Substitutions in a nanobody against a Methylobacterium DUF6894 protein

The starting design is a 125-residue nanobody modelled against a DUF6894 domain-containing protein from Methylobacterium, with its binding loops lying across a helical face and the neighbouring strands and loops.

Target sequence: MPRYFLNLRDRDGLHLDPDGDEFGGLDDLRDEVMIGVKQIVANALVSGSTLSDALDRSFEIIDEAGETVLTVPFSEGVATNTKR

Starting nanobody: QVQLQESGGGLVQAGGSLRLSCTTSGFTSRMWMYSWFRQAPGEEREFVGAIMRFGGDTYYADSVKGRFTISRDNAKNTFYLQMNSLKTEDTAVYYCAAARKFGFLFSDPEGPIYWGQGTQVTVSS

The two are predicted to dock like this:
């Protein structure tokens, strides 16, 4: 299965994902990332982060060749589940 | 398959420090949160703290906040619990755990999918 690296961008810069994850392709990756973003934001809010700070992050996801295959702003990831 | 193994438990005097390690193996690397729980005899498993895999956000139970620190080694699939200013009420079996899905209650002991076998920490007065 292809491996992707889920790098996290925030106010301090880009935090690399050194291990990466194997996914069943881009659709599987996208679905998993949307779930993960919701969980990350929810936990940040419960622990006292502002919504603005919790959402001011994004995933910049690359493959093993170093090519960006997906970029997910946390604001988009949180909003995606039911609006269409 | 996926395994978690705790190490570093032992006997320590009150006020002392101890560092626990959790080594992970066999991961598909889809875990979003790593956590520590503890259980004293005759009690239910209690949340201690958690670290998000990405970005390094940490969360702690009020009873350990300011005394315990969770960290993750970027070079390995290992995360740690640094325990300072230990008290006799910290005596318990400590478990590391990993969760792919975690609700709003990161302290819920039914949230993690994988658990270690536990390591004993005993704090003597």
């Amino acid at each position: 299965m292809p491996r992707y690296f889920l790098n996290l961008r925030d106010r301090d810069g880009l935090h690399l994902d050194p291990d990466g994850d194997e996914f069943g392709g881009l659709d599987d990756l996208r679905d998993e990332v949307m779930i993960g973003v919701k969980q990350i934001v929810a936990n940040a809010l419960v622990s006292g982060s502002t919504l603005s700070d919790a959402l001011d992050r994004s995933f910049e996801i690359i493959d093993e060749a170093g090519e960006t295959v997906l970029t997910v702003p946390f604001s988009e990831g949180v909003a995606t589940n039911t609006k269409r | 398959q996926v395994q978690l193994q705790e190490s570093g438990g032992g006997l320590v005097q009150a006020g002392g420090s101890l560092r626990l390690s959790c080594t992970t193996s066999g991961f598909t690397s889809r875990m979003w949160m790593y956590s520590w729980f503890r259980q004293a005899p005759g009690e239910e498993r209690e949340f201690v703290g958690a670290i998000m895999r990405f970005g390094g956000d940490t969360y702690y139970a009020d009873s350990v906040k300011g005394r315990f620190t969770i960290s993750r080694d970027n070079a390995k699939n290992t995360f740690y619990l640094q325990m300072n200013s230990l008290k006799t009420e910290d005596t318990a079996v400590y478990y590391c755990a990993a969760a792919r899905k975690f609700g709003f209650l990161f302290s819920d002991p039914e949230g993690p999918i994988y658990w270690g076998q536990g390591t004993q920490v005993t704090v003597s007065s």

Numbering is sequential along each chain and follows no antibody scheme. All structures and outcomes here are computed predictions, not laboratory measurements.

In the binder's CDR1, R30 forms salt bridges with target D28 and E32, while W32 rests against target L6, G36, I40 and F59. In CDR2, M52 and F54 share that hydrophobic patch, R53 pairs with target D17 and D21, and Y59 lies along target N43, A44 and S47. CDR3 reaches target N43 and V46 through F106.

Mutant 1. The predicted effect of W32Y with G103I on binding is favorable. Binder Y32 leaves the hydrophobic patch occupied by tryptophan and hydrogen-bonds to target E32. In CDR3, I103 reaches target Q39, where glycine had no stable contact, and F102 settles onto the helix. Either change could be responsible, and both enter the working design.

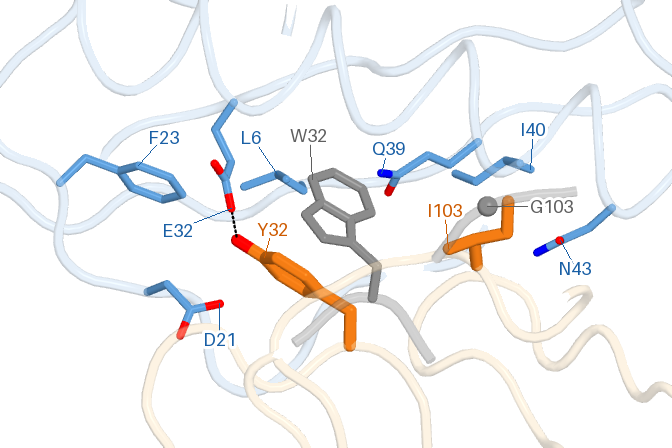
W32Y and G103I near target L6, E32, Q39 and I40, with old side chains gray, new ones orange and target residues blue. These views use one predicted model apiece and draw its polar contacts as dashes; the text goes by what most predictions agree on, which may be fewer bonds.

Mutant 2. The R30H, F102H variant loses much of its predicted affinity. It cannot be placed reliably on the target. Histidine, short and mostly neutral, probably replaces neither the salt bridges of binder R30 nor the packing of F102 against target G36, Q39 and I40.

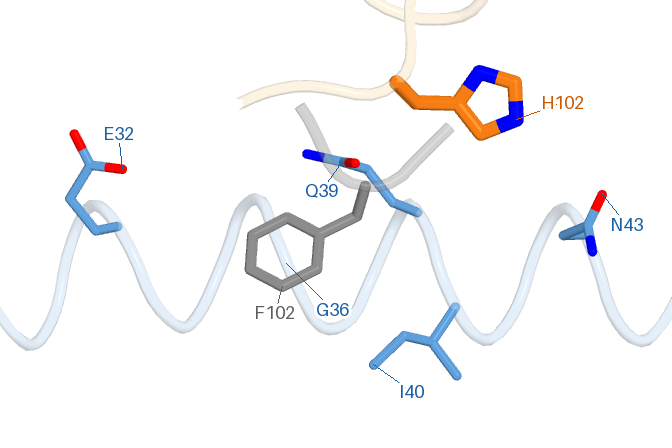
F102H beside target G36, Q39, I40 and N43.

Mutant 3. For Y32F with L105N, the computed binding outlook is negative. Binder F32 still touches target E32 but lacks the hydroxyl to bond with it, and N105 in CDR3 gives up a marginal contact with target V46. Either loss may contribute.

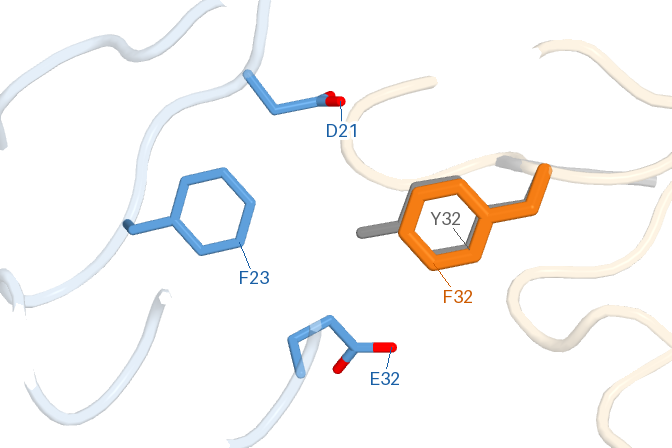
Y32F beside target D21, F23 and E32.

Mutant 4. Introduced into the working design, Y59L produces a predicted loss in binding. Tyrosine lies against target N43 and S47, whereas leucine only grazes S47, suggesting that this stretch of helix needs the ring's reach and flat surface.

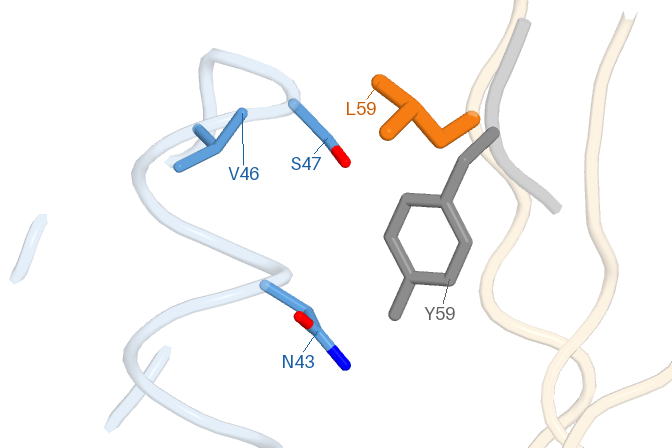
Y59L beside target N43, V46 and S47.

Mutant 5. The S29K, Y59L variant is expected to bind far less tightly than the working design. No dependable pose emerges. It fares worse than Y59L alone, perhaps because lysine cannot reproduce the short hydrogen bond from CDR1 residue S29 to target D21.

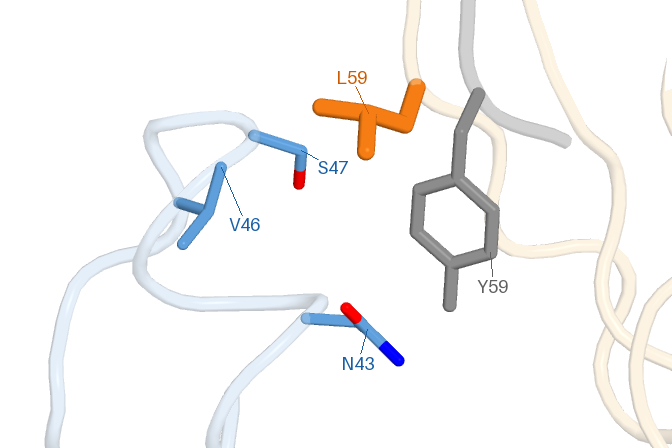
Y59L with target N43, V46 and S47.

Mutant 6. According to the model, F54W with L105N greatly diminishes binding. Binder W54 keeps target L6 and F59, trades D17 for L8 and bonds to the L6 backbone. However, N105 loses target V46, F102 loses its backbone bonds to the helix, and I103 slips off target Q39. The CDR3 losses may outweigh any benefit of the larger ring.

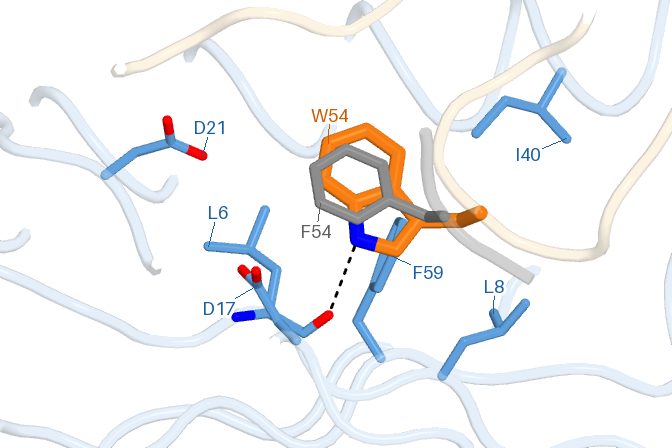
F54W among target L6, L8, D17 and F59.

Mutant 7. The predicted effect of L105V on binding is neutral. Leucine only brushes target V46 and valine makes no lasting contact, so little seems at stake in this pose. The working design keeps leucine.

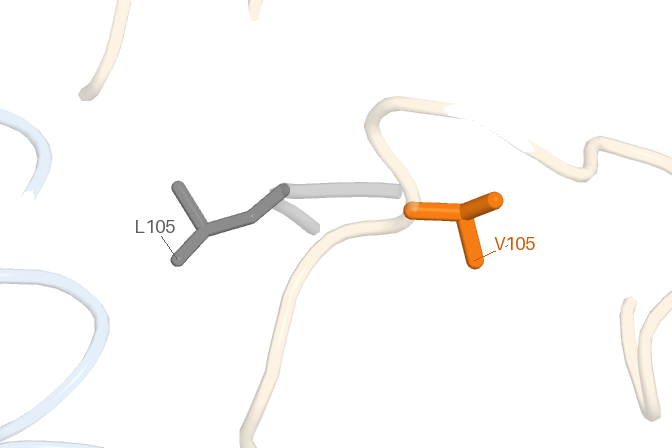
L105V, with the old binder laid onto the new pose.

Mutant 8. The G56H, F102S variant gains substantially in predicted affinity. In CDR2, H56 reaches target L8 and H15, which glycine left untouched. Binder S102 gives up phenylalanine's packing but keeps the backbone bond to target Q39 and hydrogen-bonds to N43. The pose shifts, bringing binder R30 into a salt bridge with target D21. Added surface at 56, reduced bulk at 102 or both may account for the gain, and both changes are carried forward.

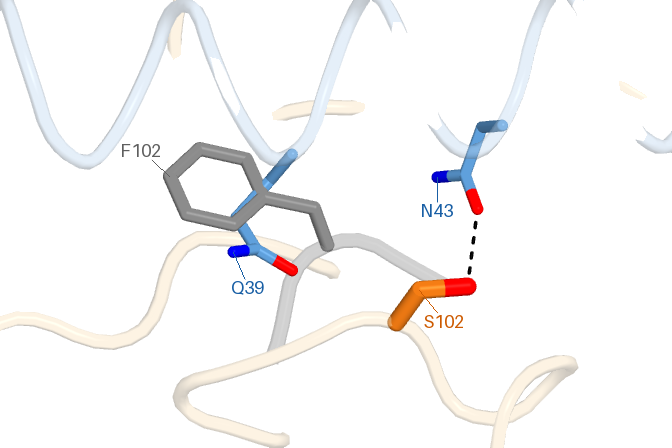
F102S beside target Q39 and N43, with the old binder laid onto the new pose.

Mutant 9. For R53K with Y59R, the computed binding outlook is strongly negative. Binder R53 had paired with target D21, while Y59 had covered target N43 and S47 and bonded to the A44 backbone. Lysine keeps the charge without arginine's forked tip, and arginine lacks tyrosine's ring, but the new pose is too uncertain to show which matters.

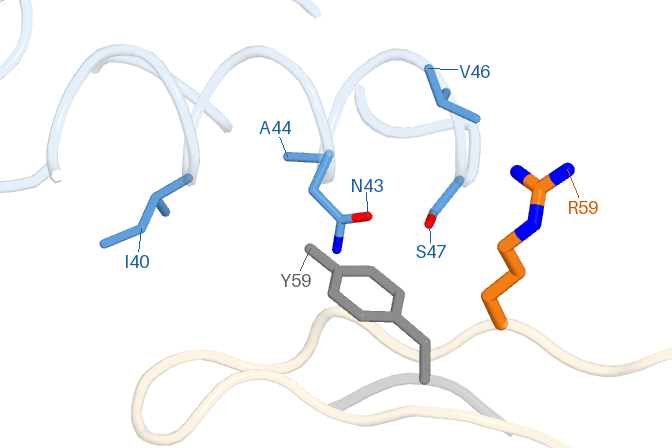
Y59R near target N43, A44 and S47.

Mutant 10. Introduced into the working design, M52T with S102N produces a large predicted loss in binding. The binder has no convincing placement. Threonine may be too short to span target Q39, I40 and N43 as methionine does, and asparagine may disturb serine's bond to target N43.

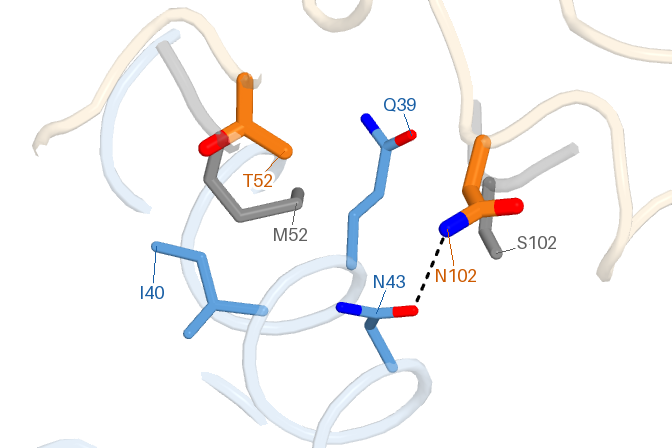
M52T and S102N beside target Q39, I40 and N43.

Mutant 11. The R100D variant is expected to bind more tightly than the working design. Arginine at this CDR3 position only skims target E32, I35 and Q39, and aspartate skims Q39 alone. The benefit is probably indirect, since binder K101 now rests on target I35 and binder F104 on target K38 and Q39, although some hydrogen bonds elsewhere lapse. The change is kept.

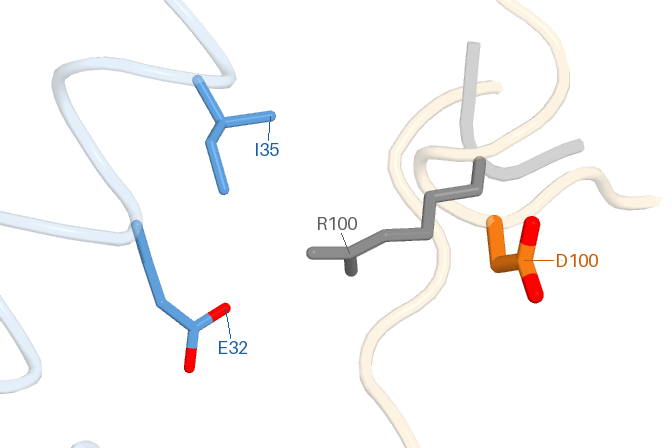
R100D near target E32 and I35.

Mutant 12. According to the model, Y32F with L105N now has little effect on binding. Binder F32 loses the bond to target E32 but stays against I35, G36 and Q39, while N105 gives up target A42, N43 and V46. New contacts from binder M52 and F54 may compensate, which could explain the contrast with mutant 3. Neither change is kept.

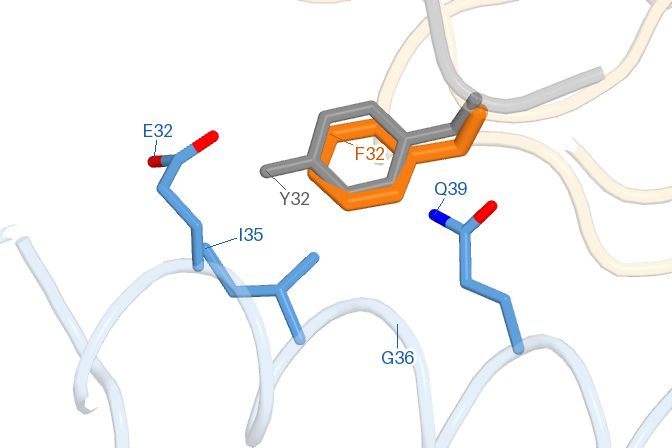
Y32F beside target E32, I35, G36 and Q39.

Mutant 13. The predicted effect of Y32W with F104S on binding is severely detrimental. Tryptophan returns to the hydrophobic patch, abandoning the bond to target E32. Serine loses phenylalanine's hold on target K38, Q39 and A42 and its backbone bond to N43, plausibly loosening CDR3, though the changes cannot be judged separately.

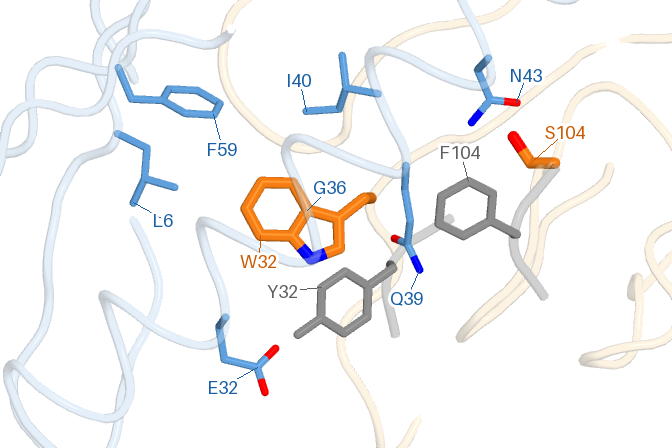
Y32W and F104S among target L6, E32, Q39, I40 and N43.

Mutant 14. The K101H variant keeps its predicted affinity. Lysine lies on target I35 and bonds through its backbone to Q39, whereas histidine only grazes I35. A new contact between binder F106 and target S47 may offset this. The working design retains lysine.

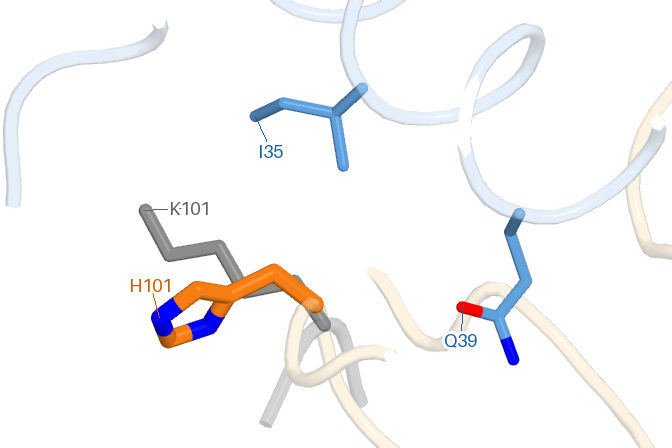
K101H beside target I35 and Q39.

Mutant 15. For M52W, the computed binding outlook is strongly negative. Tryptophan keeps methionine's contacts with target Q39 and I40 and adds N43. Yet binder H56 leaves target L8 and binder F104 leaves target K38 and Q39, suggesting that bulk here pushes other parts of the interface out of place.

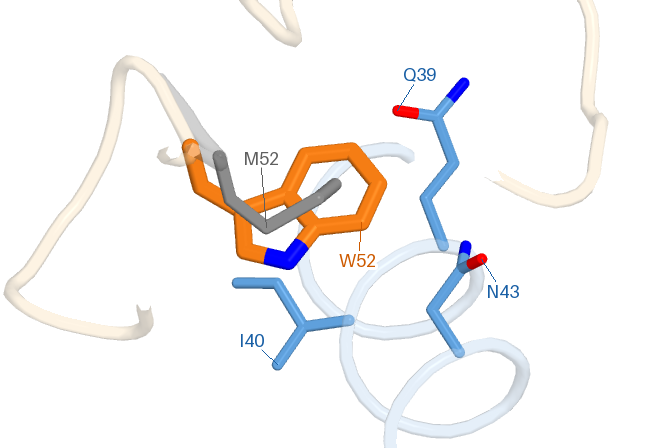
M52W against target Q39, I40 and N43.

Mutant 16. Introduced into the working design, Y32T with Y59I produces a large predicted loss in binding. No reliable pose remains. The tyrosines had lain along the helix, bonding to target E32 and the A44 backbone, and short, branched replacements probably cannot reach as far.

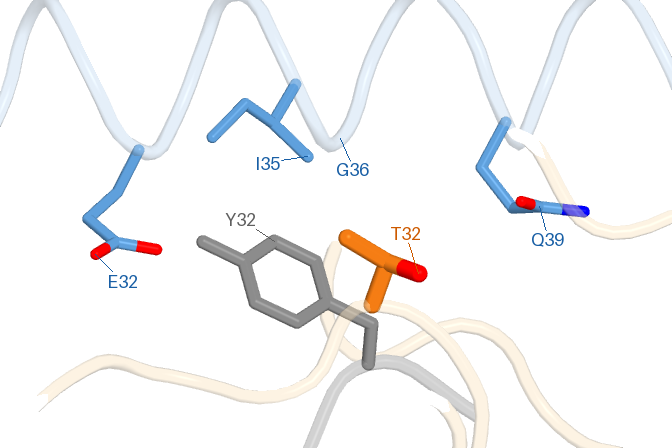
Y32T beside target E32, I35, G36 and Q39.

Mutant 17. The M52D, F104G variant is expected to bind far less tightly than the working design. Aspartate replaces methionine's packing with a charge that scarcely meets hydrophobic target I40, and glycine removes the ring covering target K38, Q39 and A42. The pose shifts, plausibly because so much nonpolar contact is lost.

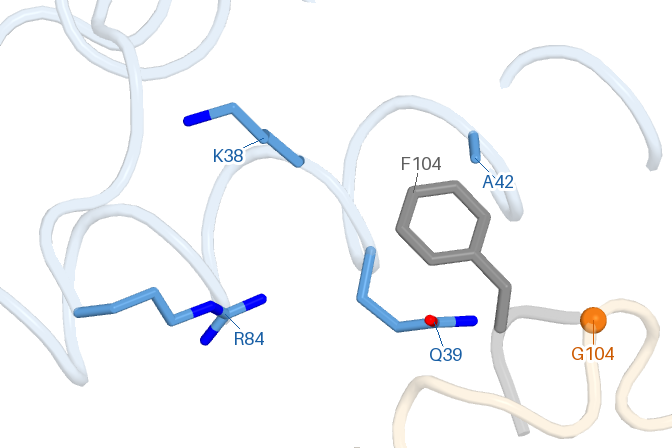
F104G near target K38, Q39, A42 and R84.

The best design overall is mutant 11, which carries W32Y, G56H, R100D, F102S and G103I. Its interface is modelled with confidence, and it is predicted to bind far better than the start.

Final nanobody: QVQLQESGGGLVQAGGSLRLSCTTSGFTSRMYMYSWFRQAPGEEREFVGAIMRFGHDTYYADSVKGRFTISRDNAKNTFYLQMNSLKTEDTAVYYCAAADKSIFLFSDPEGPIYWGQGTQVTVSS

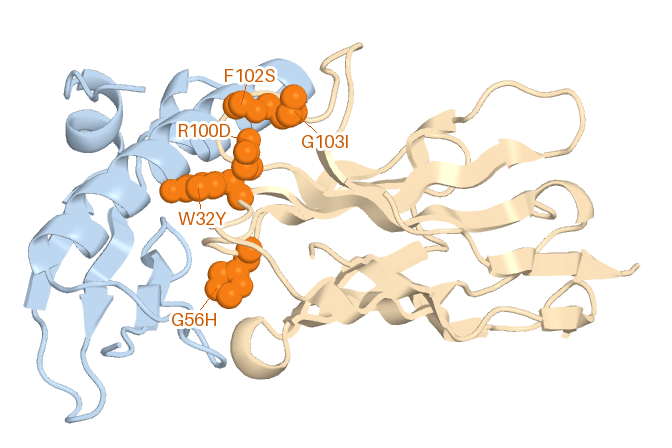
The final complex, with the target pale blue, the binder pale orange and side chains that differ from the start as orange spheres.

The predictions favor a binder that lines the target helix with rings and hydrogen bonds. This means tyrosine at binder position 59, phenylalanine at 104, flexible, nonpolar methionine at 52, and tyrosine at 32, whose hydroxyl appears dispensable in some settings. Beside the helix, binder F54 and H56 cover hydrophobic strand residues, while binder R30 and R53 meet acidic target residues around D21. In CDR3, the predictions favor aspartate over arginine at 100. They also favor S102 and I103, though only as parts of paired changes, and show some tolerance at 101 and 105.

They disfavor tryptophan at binder position 52 and leucine at 59. On the less direct evidence of paired changes, they also disfavor lysine at 29, short polar residues at 52, removing the ring at 32 or 104, and replacing the arginines at 30 and 53.